# Side-chain swaps in a nanobody against a nucleotidyltransferase domain protein

The target is polymerase beta nucleotidyltransferase domain-containing protein.

Target sequence: MAARKDKQLVYKKIKDYLQNLKRNNIAVWRLYLYGSYAKDTYNSESDIDLAVFLDRDDIDGFDEDVQLRKLRWNIDLRIEPHTFARSDFDETDPYIKEIIETGERIFDKSLSAE

Starting nanobody, numbered sequentially rather than by an antibody scheme: EVQLVESGGGVVQPGGSLRLSCAASGFTISEAKMYWYRQAAGIERELIASIHTSGFAYYADSVKGRFTISRDNSENTMYLQMNSLRAEDTGLYYCVLFSIDIDAQKSEDSYAHWGQGTLVTVSS

Backbone model:
């Protein structure tokens, strides 16, 4: 079957993924889509790169990445999560700055009704 | 709540011009990547242009060089300037914000906010 080119399906899959994270008690503060999907340069083999800023500061990074990768299996295996602490959201860090400037913020807990 | 309202559609002759507007409320347009889609009868919605928060614009090949996307942050409004219009540009034009709300009751509202659309008809 020809792959759909409409980016709309990607956003639906990311929404399903976030719901899965919530069901597993993983609190997300902000989520950025970045890489080829954010730049509109993707193809059918491209990873869906997500920068996941957790709603906490005390993370190891590696353990959280493993946990979040496990939760993609019944959603979309192209999802590639990269986990950050809330305090890692620092625009003076060149890596974080790149994600913010070239990526797309698609979830923000602080904009939700509490 | 997020609302998007398109306007500026109408009937125009081939070769003519129109400017579409997308008035946004419930969020700051400069902080979000915004998109224009169009839908001709019997066809799936087609991405035609987007504008990133940095101001960088993307255009589909079918409209490149004829359409210009822009925004006015002080009016919280996005625009699509359409020049050299052709019959195949006829369709319903939507602006859209992709933003996830995992608590939304409607599935469509959980990841996308669409305007109502504004109709563009190019006929001789």

Every structure and outcome here is a computed prediction, and none comes from a binding experiment.

## Trial 1: Phe98His

Phe98His, in the binder's CDR3 loop, is predicted to be very harmful. Phenylalanine rests against target Gln8 and Tyr11, whereas the histidine variant yields no reliable complex. A smaller, more polar ring probably covers this helical surface poorly, and phenylalanine stays.

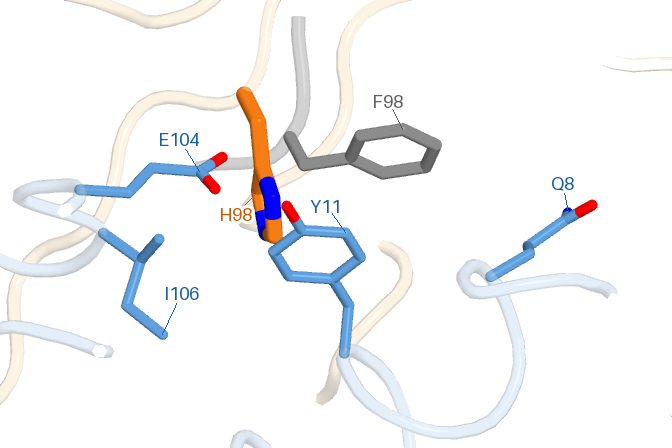
Phe98His overlaid on the parent pose, with the old side chain gray, the new one orange, and target Gln8, Tyr11, Glu104 and Ile106 blue. In every panel, a dashed line is a polar contact in that particular model; a bond that most other predictions lack is treated as absent in the text.

## Trial 2: Tyr35Lys + Ser99Arg

Tyr35Lys + Ser99Arg comes out far behind in the prediction and is dropped. Binder Tyr35 hydrogen-bonds to target Lys7, Tyr11 and Glu104, while binder Ser99 only grazes target Ile106. The variant cannot be placed with confidence. Losing the tyrosine's network is a plausible cause, but either swap could be responsible.

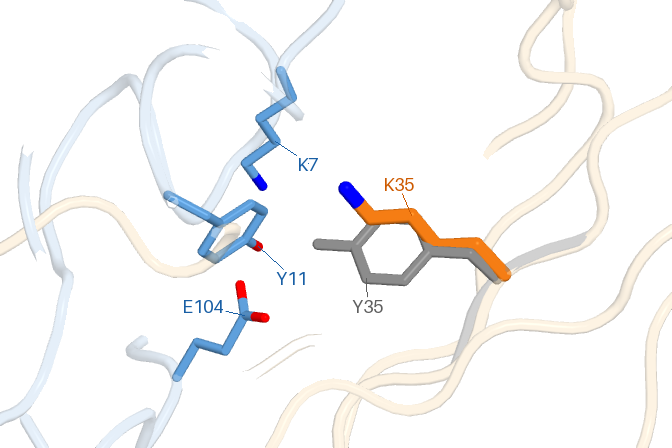
Tyr35Lys overlaid on the parent pose, near target Lys7, Tyr11 and Glu104.

## Trial 3: Tyr111Trp

Tyr111Trp is predicted to be severely damaging. The CDR3 tyrosine lies against target Tyr11, Lys12 and Lys15, and no dependable arrangement emerges with tryptophan. The bulkier ring may not fit along this helix, so tyrosine remains.

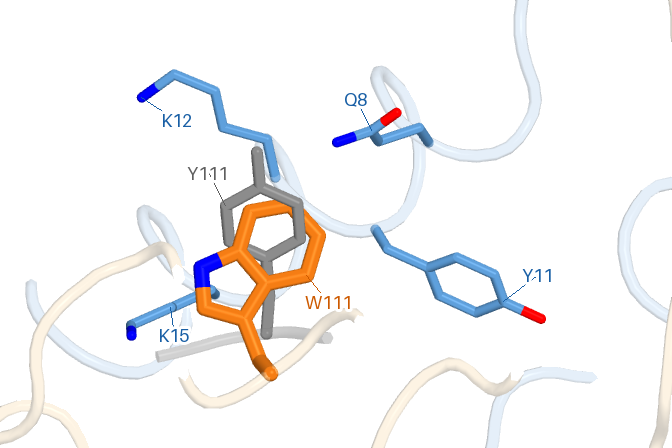
Tyr111Trp beside target Gln8, Tyr11, Lys12 and Lys15.

## Trial 4: Lys33Tyr + Tyr111Ser

The prediction puts Lys33Tyr + Tyr111Ser far behind the parent sequence. Binder Lys33 sits near the like charge of target Lys7, yet forms a salt bridge with target Asp40, hydrogen-bonds to the Ala38 backbone and touches Glu104. The swaps remove that lysine's charge and the ring at binder position 111, leaving no credible pose. Their effects cannot be separated, and neither is kept.

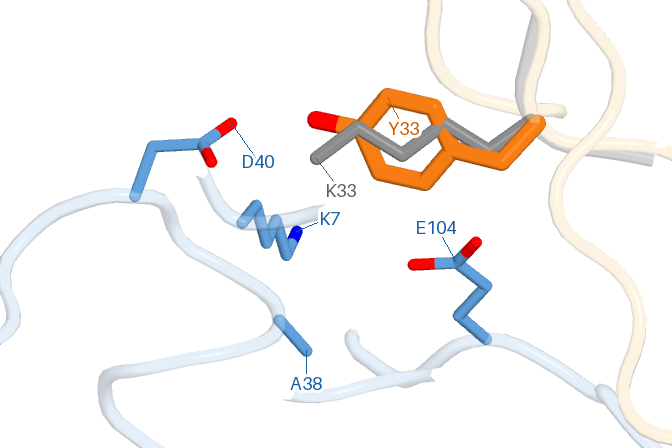
Lys33Tyr overlaid on the parent pose, among target Lys7, Ala38, Asp40 and Glu104.

## Trial 5: Tyr35Ile

On its own, Tyr35Ile is predicted to be very harmful. Isoleucine has no hydroxyl to offer target Lys7, Tyr11 and Glu104, and the binder's placement becomes uncertain. The site seems to need tyrosine's reach or polar tip, and the parent sequence stands.

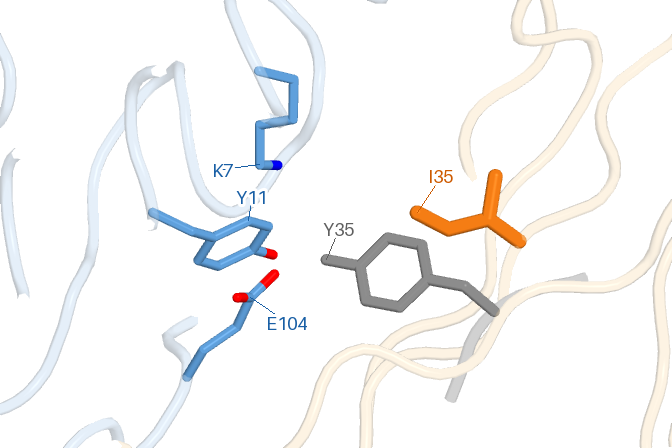
Tyr35Ile with target Lys7, Tyr11 and Glu104.

## Trial 6: Ser50Ala + Ser99Asp

Ser50Ala + Ser99Asp is predicted to be highly damaging and is discarded. The two binder serines merely brush target Asp40 and Ile106, respectively, so lost contacts do not explain why no convincing complex forms. A charge beside the nonpolar Ile106 may be costly, although this trial does not isolate it.

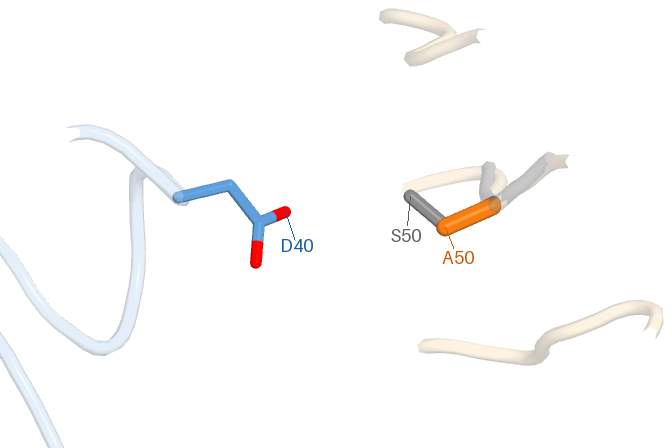
Ser50Ala overlaid on the parent pose, next to target Asp40.

## Trial 7: Ser99Leu

Ser99Leu is predicted to be helpful. Where serine hardly reaches target Ile106, leucine nestles against Ile106, Phe107 and Leu111. Covering this hydrophobic patch probably supplies the gain, which also fits the poor showing of the pairs containing arginine or aspartate here. Ser99Leu enters the parent sequence.

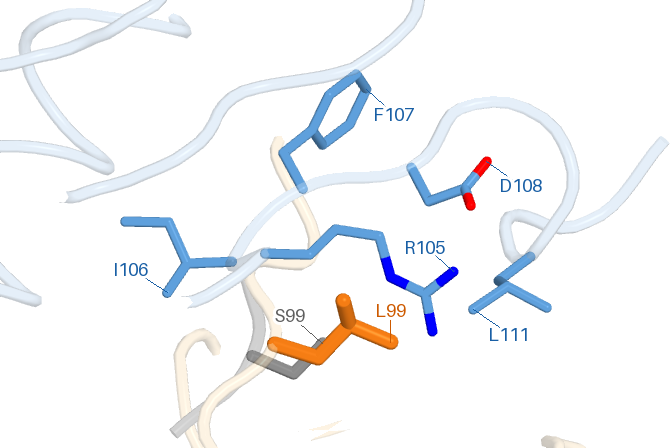
Ser99Leu beside target Ile106, Phe107 and Leu111.

## Trial 8: Lys33Ala + Ala112Gly

Lys33Ala + Ala112Gly comes out behind in the prediction. Alanine gives up lysine's links to target Ala38 and Asp40 and only skims Tyr11 and Glu104. Binder Tyr35 also loses its hydrogen bonds to target Lys7 and Tyr11, and binder Ser110 leaves target Lys15. Binder position 112 has no lasting contact either way, though glycine could loosen the loop. Both swaps are set aside.

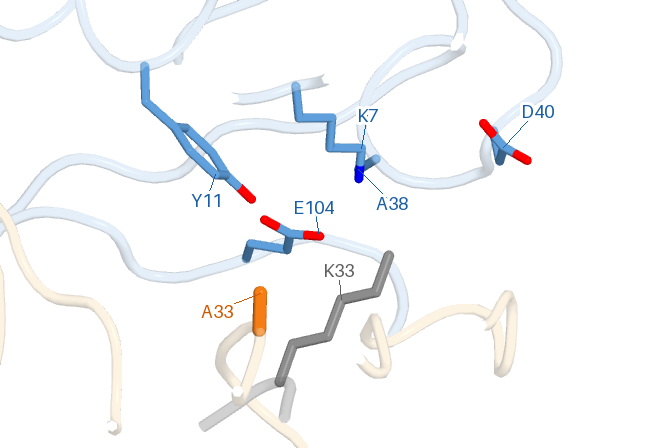
Lys33Ala among target Lys7, Tyr11, Ala38, Asp40 and Glu104.

## Trial 9: Ile100Asn

Ile100Asn is predicted to be severely harmful. This CDR3 isoleucine fits against target Ile14, Lys15, Leu18 and Ile106, and its backbone hydrogen-bonds to that of Ile106. Asparagine gives no trustworthy pose, probably because burying an amide among largely nonpolar groups is unfavorable. Isoleucine is retained.

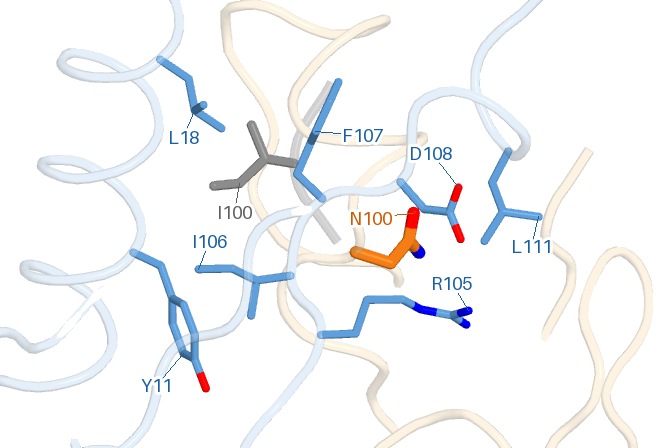
Ile100Asn overlaid on the parent pose, near target Tyr11, Leu18, Ile106 and Phe107.

## Trial 10: Ala32Tyr

With Ala32Tyr, the design comes out far ahead in the prediction. The CDR1 alanine makes no persistent contact, whereas tyrosine reaches target Arg105 and Leu111. Its broad ring likely extends the patch that binder Leu99 already covers. The swap is carried forward.

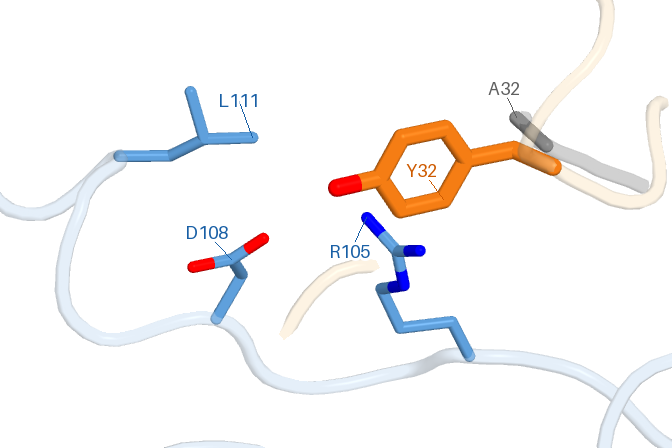
Ala32Tyr with target Arg105, Asp108 and Leu111.

## Trial 11: Phe98Glu + Asp103Glu

Together, Phe98Glu + Asp103Glu are predicted to be very damaging. Binder Glu98 trades ring packing against target Gln8 and Tyr11 for contact with Ala3, a salt bridge to Arg4 and a backbone hydrogen bond to Gln8. Binder Glu103 preserves the salt bridge to target Lys22 and also touches Phe107.

The nanobody shifts, however: its Tyr32 leaves target Arg105 and Leu111, and its Tyr35 loses the bond to target Tyr11. New polar contacts apparently cannot repay the lost packing, and the pair is dropped.

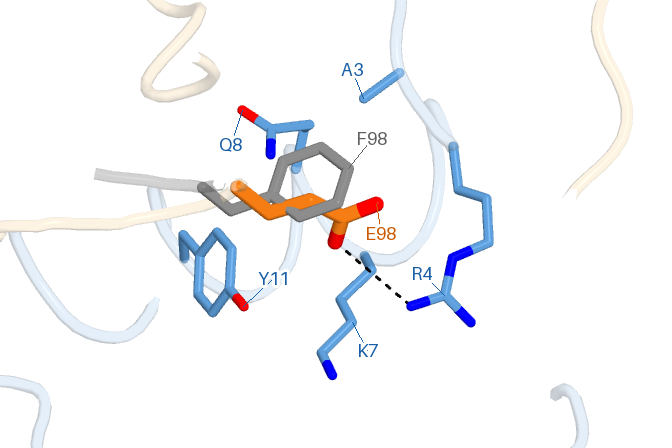
Phe98Glu with the parent binder overlaid on the new pose, near target Ala3, Arg4, Gln8 and Tyr11.

## Trial 12: Ile100Gln

Ile100Gln lands far behind in the prediction and is not kept. Isoleucine's packing between the target helix and strand gives way to an uncertain complex. Glutamine is longer than asparagine yet fares similarly, suggesting that polarity matters more than reach.

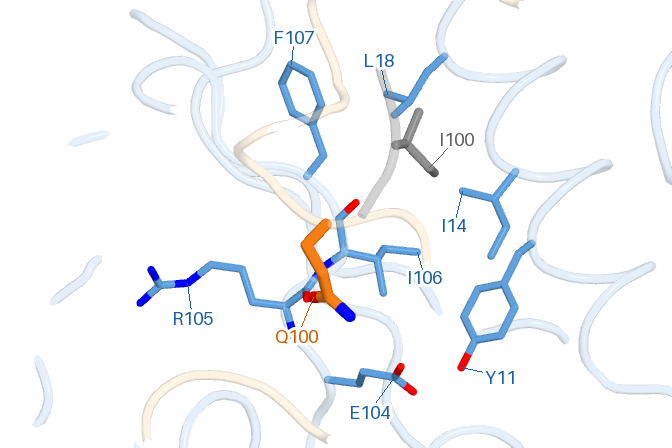
Ile100Gln overlaid on the parent pose, among target Ile14, Leu18 and Ile106.

## Trial 13: Ser50Tyr + Lys106Asp

Ser50Tyr + Lys106Asp is predicted to be advantageous. Neither original residue steadily touches the target in the parent sequence. Now binder Tyr50 hydrogen-bonds to target Asp40, and binder Asp106 forms a salt bridge with target Lys15, despite the nearby Asp16.

Binder Thr53 and Ala104 also gain hydrogen bonds to target Ile100 and Lys15, respectively, while binder Tyr111 slips off Lys15. Either swap may supply the benefit, and both join the parent sequence.

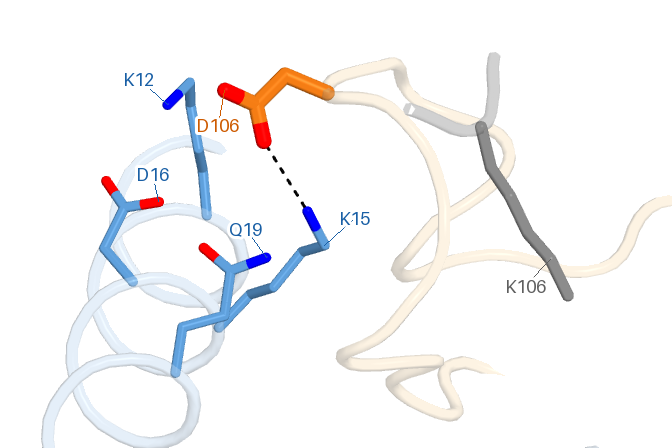
Lys106Asp with the parent binder overlaid on the new pose, beside target Lys12, Lys15, Asp16 and Gln19.

## Trial 14: Glu31Asp + Phe98Arg

Glu31Asp + Phe98Arg is predicted to be harmful. The shorter binder Asp31 loses the salt bridge to target Arg105, while binder Arg98 still leans on target Tyr11. Elsewhere, contacts form with target Lys12 and Lys15, but others to Ala38 and Lys5 disappear. Aspartate's reduced reach may contribute, though arginine could too, and neither is adopted.

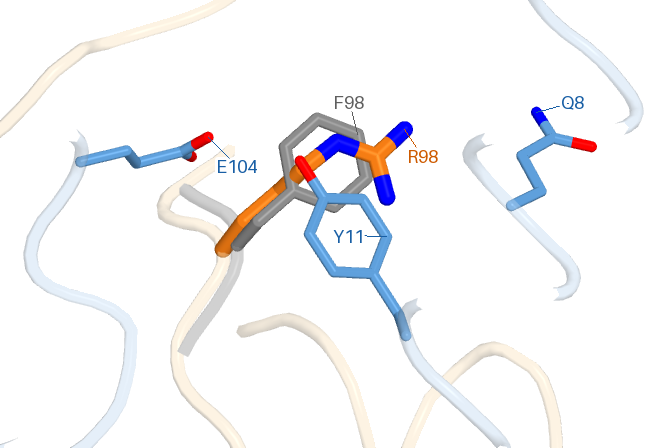
Phe98Arg near target Gln8, Tyr11 and Glu104.

## Trial 15: Phe98Tyr

Phe98Tyr is predicted to be tolerated, about level with the parent sequence. Tyrosine preserves the contact with target Tyr11 and adds packing and a hydrogen bond to Gln8. That bond may only replace one with water, and phenylalanine stays.

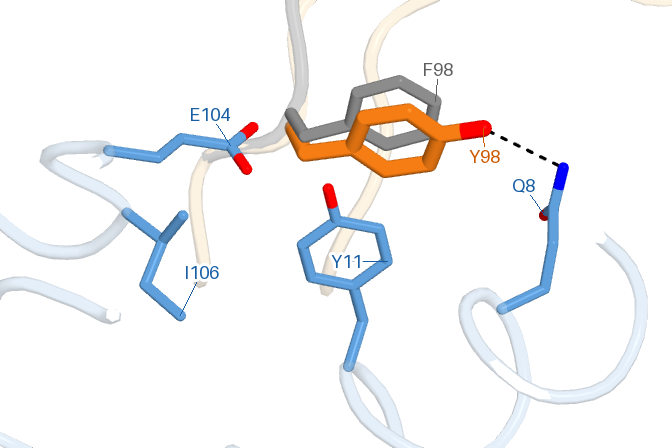
Phe98Tyr beside target Gln8, Tyr11, Glu104 and Ile106.

## Trial 16: Thr53Asn

In CDR2, Thr53Asn is predicted to be harmless, with no clear gain. Both residues hydrogen-bond to the backbone of target Ile100, so they appear interchangeable. An added contact between binder Leu47 and target Arg4 makes no evident difference, and threonine remains.

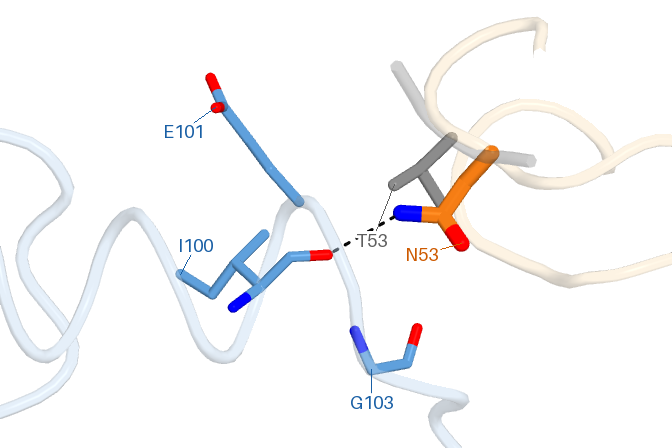
Thr53Asn with target Ile100, Glu101 and Gly103.

## What this target wants from a binder

The best design carries Ala32Tyr + Ser50Tyr + Ser99Leu + Lys106Asp. It comes out far ahead of the start in the prediction, with a confidently modelled interface.

Final sequence: EVQLVESGGGVVQPGGSLRLSCAASGFTISEYKMYWYRQAAGIERELIAYIHTSGFAYYADSVKGRFTISRDNSENTMYLQMNSLRAEDTGLYYCVLFLIDIDAQDSEDSYAHWGQGTLVTVSS

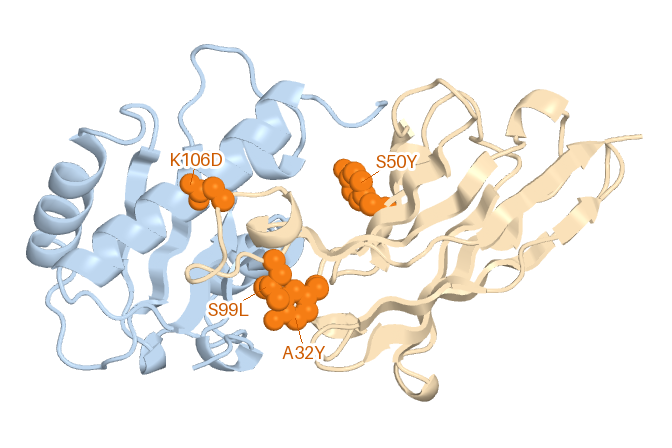
The whole final complex, with the target pale blue, the binder pale orange and the side chains that differ from the start as orange spheres.

The predictions favor a hydrophobic center in CDR3, with binder Ile100 between the target's helix and strand and binder Leu99 on target Ile106, Phe107 and Leu111. Around it, they favor phenylalanine or tyrosine at binder position 98 and tyrosines at 32, 35 and 111, which engage target Tyr11, Glu104 and Arg105.

At the rim, they favor polar groups that reach a partner. Threonine or asparagine serves at binder position 53, while support for binder Glu31, Lys33, Tyr50 and Asp106 comes only from paired swaps.

On the binder, the predictions argue against amides at 100, histidine at 98, isoleucine at 35, tryptophan at 111 and, less certainly, charges at 98 or 99. Extra polar contacts appear worthwhile only when the central packing survives.